Designing a nanobody against ribosomal RNA small subunit methyltransferase G

A surface that mixes aromatic rings with acidic and basic side chains poses an awkward chemical problem: a binder has to cover the rings while making up for the water it strips from the charges around them. The site here, a patch of helices and loops on bacterial ribosomal RNA small subunit methyltransferase G, was of that kind. All the structures and changes in binding described below were computed, and none was measured.

Target sequence: MSKPDKREVEKFRSLLNRFGIELSWDQTHKVDIFLDELEEWSKKFNLTGLSSRQSIINELLIDSMMPAPYIPDKGNLLDIGSGAGFPGIPIKICKPGLQCQLMEPNAKKISFLKQVIRLADLEKVDVIKGRIGEEESLLHPEGYDVVTSRGLAPLPQFLTWGAPHLTPGGLIVAFLGSQVEEAMKKSVDVIRKHNLFLFKSIAYSLSGKSSERNLLILKRRGNNT

Starting nanobody: QLQLVESGGGLVQAGGSLRLSCTASGSTGAMGWFRQGPGKEREFVAYITSDGRYAYYADSVKGRFTISRDNAKNTLYLQMNSLKSEDTAVYYCAAERTPTDASLVWGKGTRVTVSS

A model of the two together, with the target as the first chain:
Amino acid sequence: MSKPDKREVEKFRSLLNRFGIELSWDQTHKVDIFLDELEEWSKKFNLTGLSSRQSIINELLIDSMMPAPYIPDKGNLLDIGSGAGFPGIPIKICKPGLQCQLMEPNAKKISFLKQVIRLADLEKVDVIKGRIGEEESLLHPEGYDVVTSRGLAPLPQFLTWGAPHLTPGGLIVAFLGSQVEEAMKKSVDVIRKHNLFLFKSIAYSLSGKSSERNLLILKRRGNNT
Amino acid sequence: QLQLVESGGGLVQAGGSLRLSCTASGSTGAMGWFRQGPGKEREFVAYITSDGRYAYYADSVKGRFTISRDNAKNTLYLQMNSLKSEDTAVYYCAAERTPTDASLVWGKGTRVTVSS
Repeated sequence: MSKPDKREVEKFRSLLNRFGIELSWDQTHKVDIFLDELEEWSKKFNLTGLSSRQSIINELLIDSMMPAPYIPDKGNLLDIGSGAGFPGIPIKICKPGLQCQLMEPNAKKISFLKQVIRLADLEKVDVIKGRIGEEESLLHPEGYDVVTSRGLAPLPQFLTWGAPHLTPGGLIVAFLGSQVEEAMKKSVDVIRKHNLFLFKSIAYSLSGKSSERNLLILKRRGNNT
Repeated sequence: QLQLVESGGGLVQAGGSLRLSCTASGSTGAMGWFRQGPGKEREFVAYITSDGRYAYYADSVKGRFTISRDNAKNTLYLQMNSLKSEDTAVYYCAAERTPTDASLVWGKGTRVTVSS
């Protein structure tokens, strides 16, 4: 296992601190394990579409941790179409008290996720083979306090798949580019159907790129029955 | 309330060795060593994960210093070899309160003087 460059680790922790995210040294080590496994497995097949450790940090890892200040420390989380573990693994590292299910249909990606969970000693994390909307028998029937997805589908479709699985007061977390208003407009019907409201909308830019990133968190209203 | 007590500092000739210890009053997350030389800011030296399996070092001490811990005794160590005059500093033990709490607790420090 390669050890992190002190400069990369310090820059990473410092950047996260500016967004209100503080990682302990133990959590930072788990991130390093995750990045090492991503690099090693990417030699054989394309997990992320990115070729360097620094680009993975800048494009995927930091984004995936942005929700951490706004989600609970405990409860059940479902990461739909987890892929190479974004955002599920980074969120789990930030929030070790969450019980997480990482849903992924691809067998090679499932094997990768299980390897990361084992090597980083992550507890209360399961990998579920399946596609949302098709293979849902392994999902918790009581629902989830947090549902996440990154890069799986446009916002209306993600909400259609994810919202039925929210508990009352639960959060659904979406990662968008620059077209937030259009995505919300296209989602009005599904938002109303599932009694959702916009809880947080955070625009940011990480590496001096011109393109804007948006974190969108919708919340299901509490049940007053 | 977590407390850290360093020991093992002293006067040593260049090229010599010294071993620092830091005893915590209870279990901790990761632990590390920092130092502050005359007229300098406090700087990172090394840290070790809570389970003691992985260590990280500043470039200036790699290959010369070894960090370790004994969790049965709640004790952190720094073995310093091939000491140089620029290693002269007050050495501080630091510990994170838990493996998931980045808040640091600091010891009072132990002075190391490396004479030529």

Numbering runs sequentially along each chain and follows no antibody scheme. In the starting model, binder A30, Y47 and E96 gathered around target W25, while binder T49, Y54 and Y56 met target H29. Binder A30 and S50 hydrogen-bonded to target D26. In CDR3, P99 made a backbone hydrogen bond to target S24, and T100 rested against target Q27 and P96. A script chose each mutation and applied it to the best design so far, which I call the parent.

D101->S, in CDR3, was a predicted gain for binding. Both aspartate and serine only grazed target S24, so direct contact explained little. Elsewhere, binder L104 settled against target W25, and binder D59 came near the like charge of target D5. Removing the carboxylate may have let the loop sit differently. This mutant became the parent.

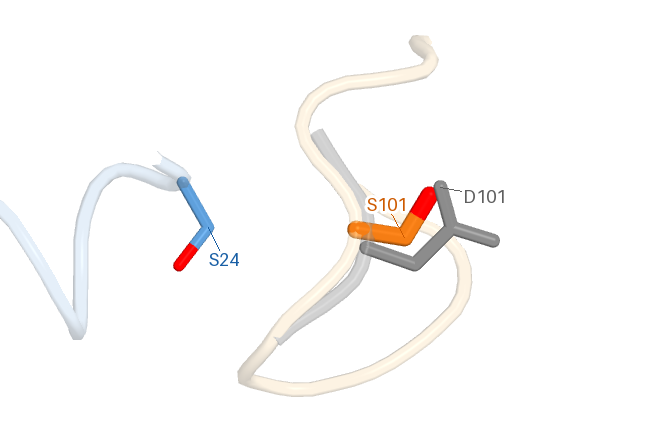
D101->S beside target S24, with the old side chain in gray, the new one in orange and the target in blue. Only one of the repeated predictions is pictured each time, with dashes for its possible hydrogen bonds; the text counts only contacts that most of the models share.

Y54->F, in CDR2, appeared inconsequential for predicted binding. Phenylalanine lay against target H29 as tyrosine had, suggesting that the hydroxyl contributed little. Binder Y56 also picked up packing against that histidine, and binder E96 was no longer close to target D26, but there was no clear net benefit. The parent kept its tyrosine.

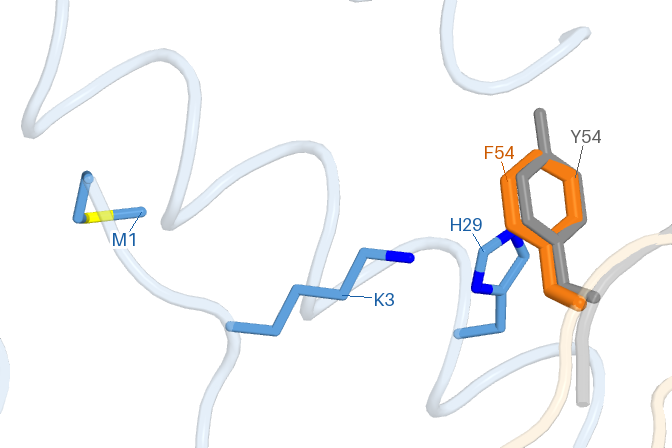
Y54->F with target M1, K3 and H29.

Swapping in E96->Q, near the start of CDR3, left the nanobody a stronger predicted binder. Glutamate had formed a salt bridge with target R13, but it also sat near the negative charge of target D26. Glutamine gave up both the attraction and the repulsion, while keeping the packing against target S24 and W25 and the hydrogen bond to the W25 backbone. I infer that the charge had cost more, in repulsion and lost hydration, than the salt bridge repaid. Q96 was carried forward with S101.

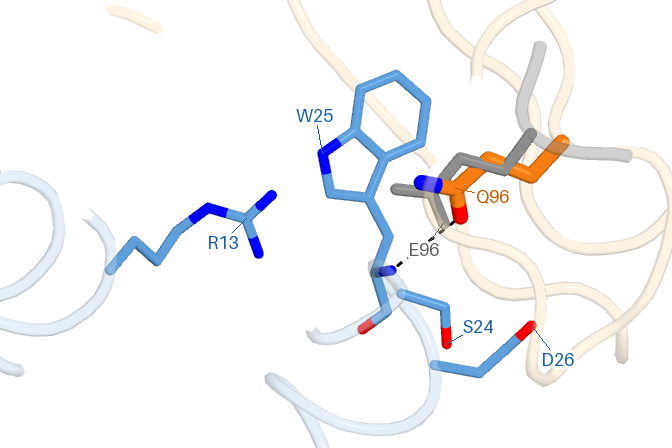
E96->Q among target R13, S24, W25 and D26.

Incorporating Q96->K sharply reduced the expected affinity. Where glutamine had fitted against target S24 and W25, the lysine mutant could not be placed reliably at all. Lysine lacks the amide and would bring a positive charge toward target R13, either of which might account for the result. Glutamine stayed.

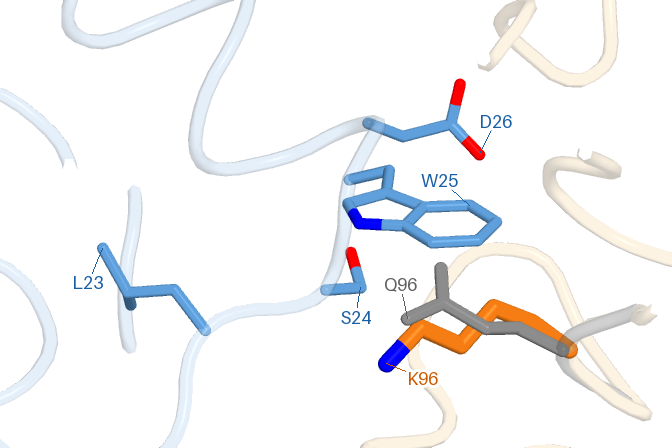
Q96->K laid onto the parent's pose, with target L23, S24, W25 and D26.

For R53->G, in CDR2, the computed consequence for complex formation was a large loss. The parent's arginine made a salt bridge with target D121, and the mutant had no convincing bound arrangement. Glycine removes that pairing and also makes the backbone more flexible, and this mutant could not separate the two effects. It was discarded.

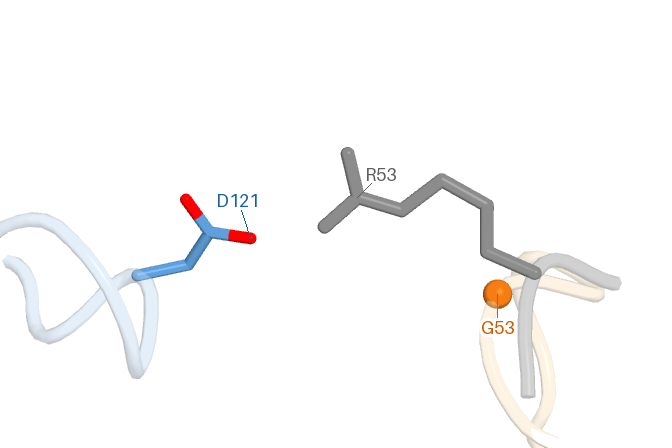
R53->G superimposed on the parent's pose, near target D121.

Y54->R was a severe loss for modelled binding. The tyrosine ring had rested on target H29, whereas with arginine the position of the whole nanobody became uncertain. Since phenylalanine had been tolerated, the likely requirement was a neutral aromatic face, which a flexible cation would replace poorly. The parent was unchanged.

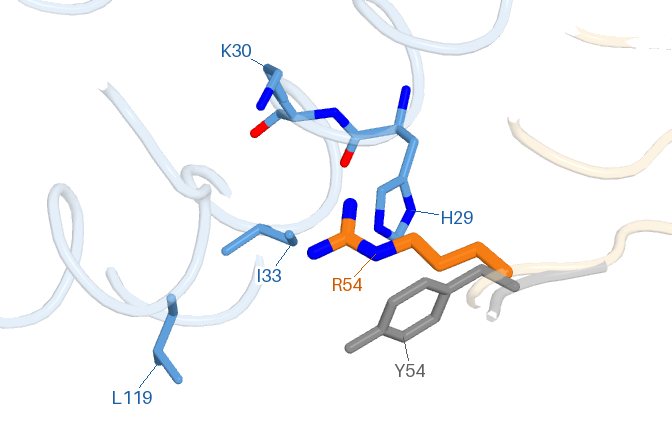
Y54->R laid onto the parent's pose, with target H29, K30, I33 and L119.

A102->Q, in CDR3, appeared highly detrimental to predicted binding. Alanine lay against target E22, and glutamine reached both E22 and L23, so the contacts alone did not explain the loss. A longer polar side chain may have cost more to order and dehydrate against this target loop than the extra contact returned. Alanine was retained.

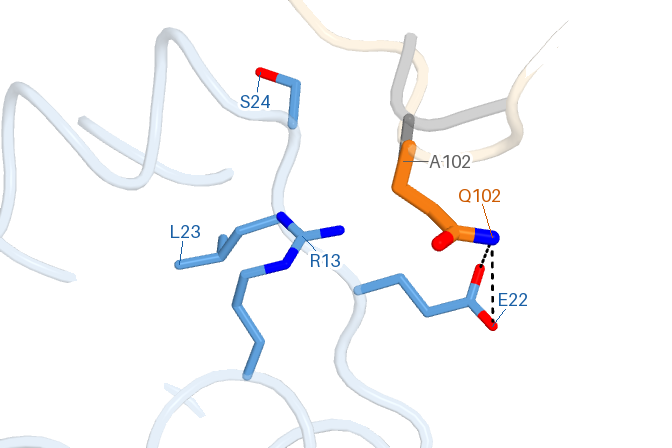
A102->Q with target R13, E22, L23 and S24.

Swapping in L104->F, at the far end of CDR3, made for a much weaker binder in the prediction. Leucine had been in contact with target W25, and phenylalanine yielded no dependable complex. Aromatic rings often pair well, but I suspect that the larger, rigid ring did not fit the space leucine occupied. L104 stayed.

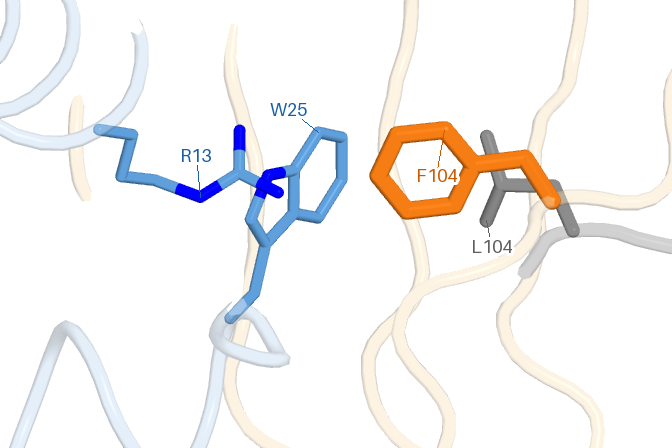
L104->F with target R13 and W25.

Incorporating S50->R, in CDR2, cut the computed affinity heavily. Serine had hydrogen-bonded to target D26 through both its backbone and its side chain, while the mutant found no well-defined pose. Although arginine complements aspartate in charge, this close approach probably left room only for a short side chain. Serine was kept.

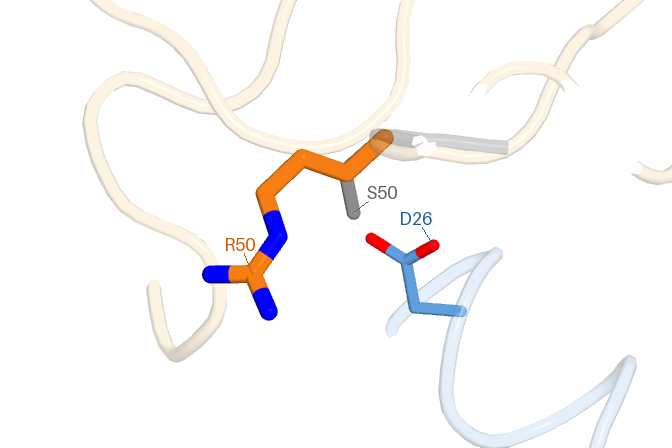
S50->R placed on the parent's pose, beside target D26.

With D51->N, next along CDR2, the predicted effect on complex formation was a large loss. The aspartate had no persistent contact with the target, yet the mutant could not be positioned with confidence. The interface offered no explanation, though aspartates in turns often brace the local backbone, and this one may have done so. The mutation was dropped.

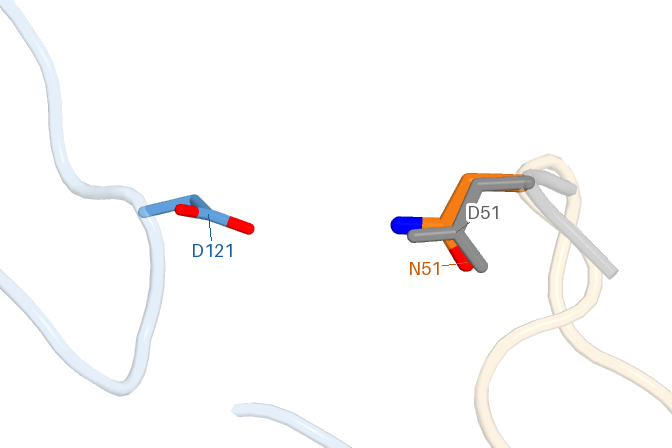
D51->N laid onto the parent's pose, with target D121.

R53->T was a major loss for predicted binding. Threonine could not reproduce the arginine's salt bridge with target D121, and no reliable complex emerged. Because threonine does not loosen a backbone as glycine does, loss of the long, positive side chain was the simplest reading of both mutants. The parent kept R53.

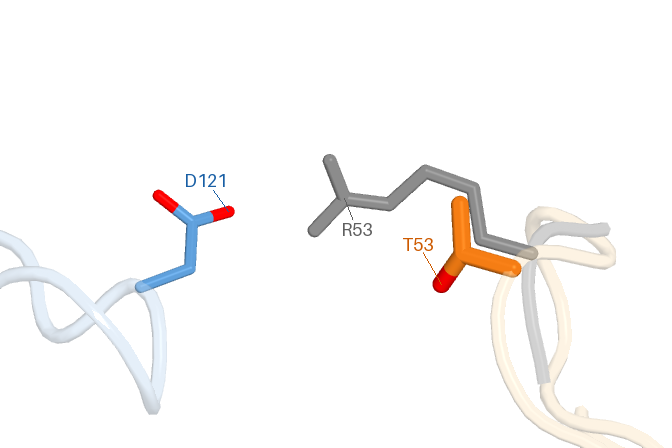
R53->T with target D121.

Y47->I, on the strand leading into CDR2, appeared very damaging to computed binding. Tyrosine had leaned against target W25, and the isoleucine mutant had no settled placement. Hydrophobicity alone seemed insufficient, perhaps because a short, branched side chain lacks the reach, flat face and hydroxyl of tyrosine. Y47 remained.

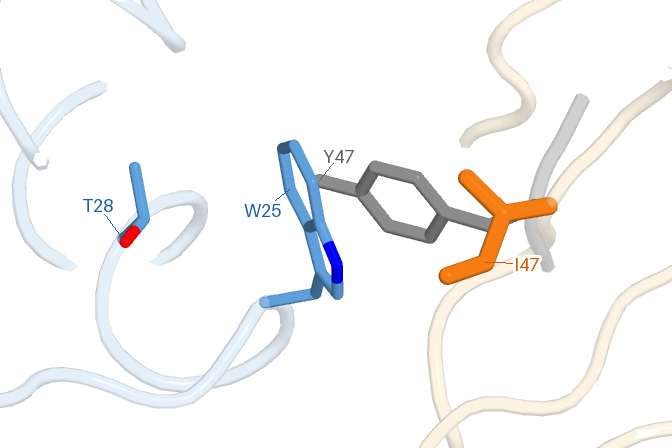
Y47->I with target W25 and T28.

Swapping in Q96->R left the nanobody a far weaker predicted binder. Glutamine's packing and its hydrogen bond to the backbone of target W25 gave way to an ill-defined complex. Glutamine had now outperformed glutamate, lysine and arginine, suggesting that the space between target R13 and D26 suited a neutral amide, tolerated an acid and excluded long cations. Q96 was kept.

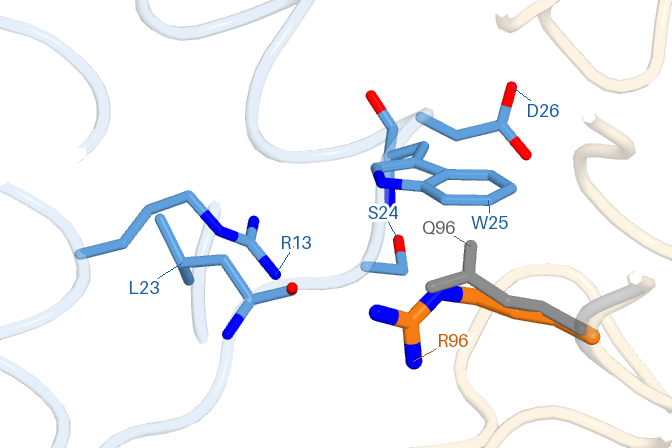
Q96->R superimposed on the parent's pose, with target R13, L23, S24, W25 and D26.

Incorporating T98->N, in CDR3, boosted the predicted affinity. Neither residue held a lasting contact with the target. Further along the loop, however, binder A102 gained a backbone hydrogen bond to target R13 and packing against target L23. Asparagine accepts turn conformations that branched threonine disfavors, so the benefit may have come through loop shape. This mutant, carrying Q96, N98 and S101, became the parent.

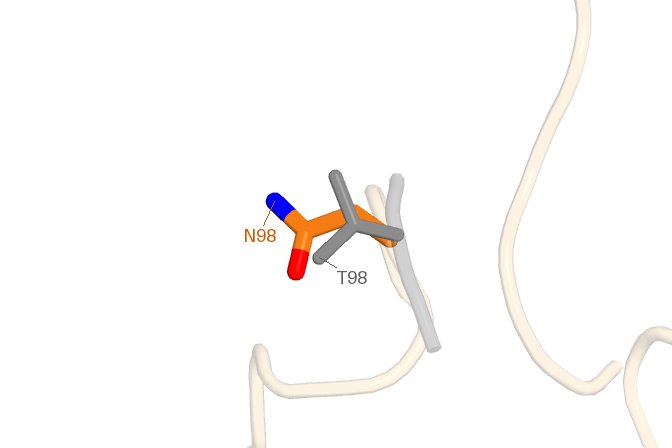
T98->N, with no target residue near enough to be drawn.

For Y56->N, on the strand leaving CDR2, the modelled consequence for complex formation was a steep loss. In this parent, tyrosine lay across target V9, H29 and D32 and hydrogen-bonded to H29 and D32. Asparagine merely brushed target K3 and K6, and binder Y47 also lost its hydrogen bond to the backbone of target W25. The small amide apparently could neither cover the surface the ring had covered nor reach its polar partners. Tyrosine stayed.

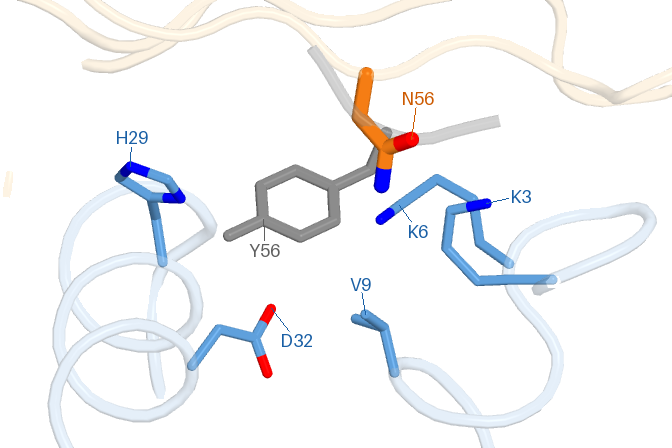
Y56->N with target K3, K6, V9, H29 and D32.

G32->Q, on the strand following CDR1, was a large loss for predicted binding. Glycine had made only glancing contact with target W25, and the mutant gave no trustworthy pose. The absence of a side chain may have been what mattered, leaving room for the tryptophan and the binder residues around it. Glycine was retained.

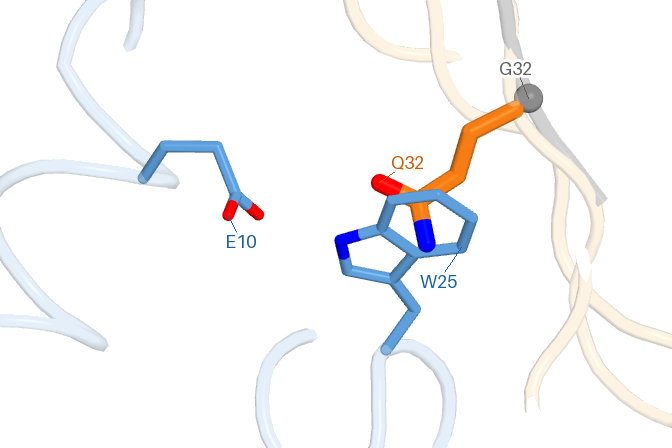
G32->Q placed on the parent's pose, with target E10 and W25.

Y54->R, now made in the parent carrying N98, again appeared strongly detrimental to computed binding. The ring that lay against target H29 was gone, and once more the complex was poorly defined. The change in CDR3 evidently did not compensate, and the parent kept Y54.

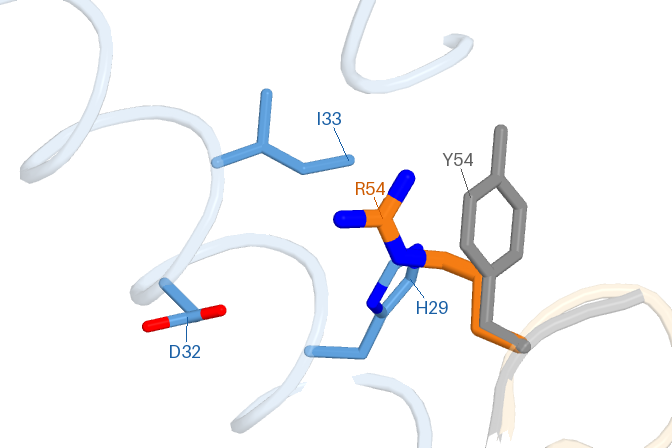
Y54->R laid onto the parent's pose, with target H29, D32 and I33.

The best design overall combined D101->S, E96->Q and T98->N, all in CDR3. It was predicted to bind far better than the starting nanobody, and its interface was modelled with confidence.

Final sequence: QLQLVESGGGLVQAGGSLRLSCTASGSTGAMGWFRQGPGKEREFVAYITSDGRYAYYADSVKGRFTISRDNAKNTLYLQMNSLKSEDTAVYYCAAQRNPTSASLVWGKGTRVTVSS

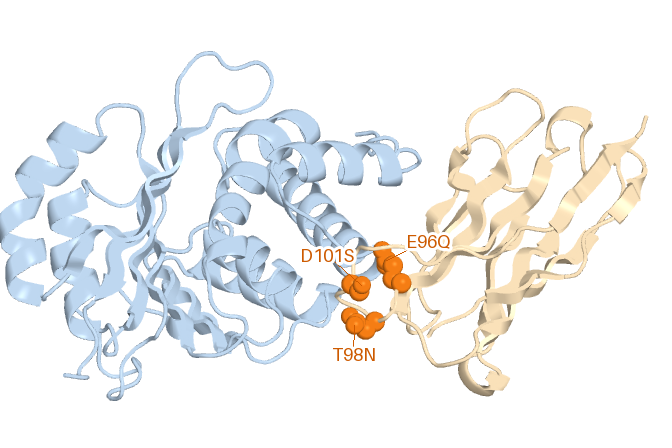
The whole final complex, with the target in pale blue, the binder in pale orange and the side chains changed by E96->Q, T98->N and D101->S as orange spheres.

Taken together, the predictions favored a binder built around target W25 and H29. Binder A30, F34, Y47, Q96 and L104 surrounded the tryptophan, with tyrosine preferred to isoleucine at 47, leucine to phenylalanine at 104, and glycine to glutamine nearby at 32. The histidine was met by binder T49, an aromatic ring at 54, either tyrosine or phenylalanine, and a tyrosine at 56 that also bonded to target D32. At the edge, binder F44 lay against target E10 and binder D59 paired with target R7, though neither position was varied.

Along target E22 to D26, the models favored compact or neutral binder residues that made hydrogen bonds: serine at 50, glutamine at 96, and the backbones of A30, P99 and A102. They also preferred binder D51, N98 and S101, probably for loop shape, and arginine at 53, although its salt bridge was not among the final contacts. The changes to avoid, by these predictions, were long cations at binder positions 50, 54 and 96, added bulk at 32, 102 and 104, and loss of the rings at 47, 54 and 56.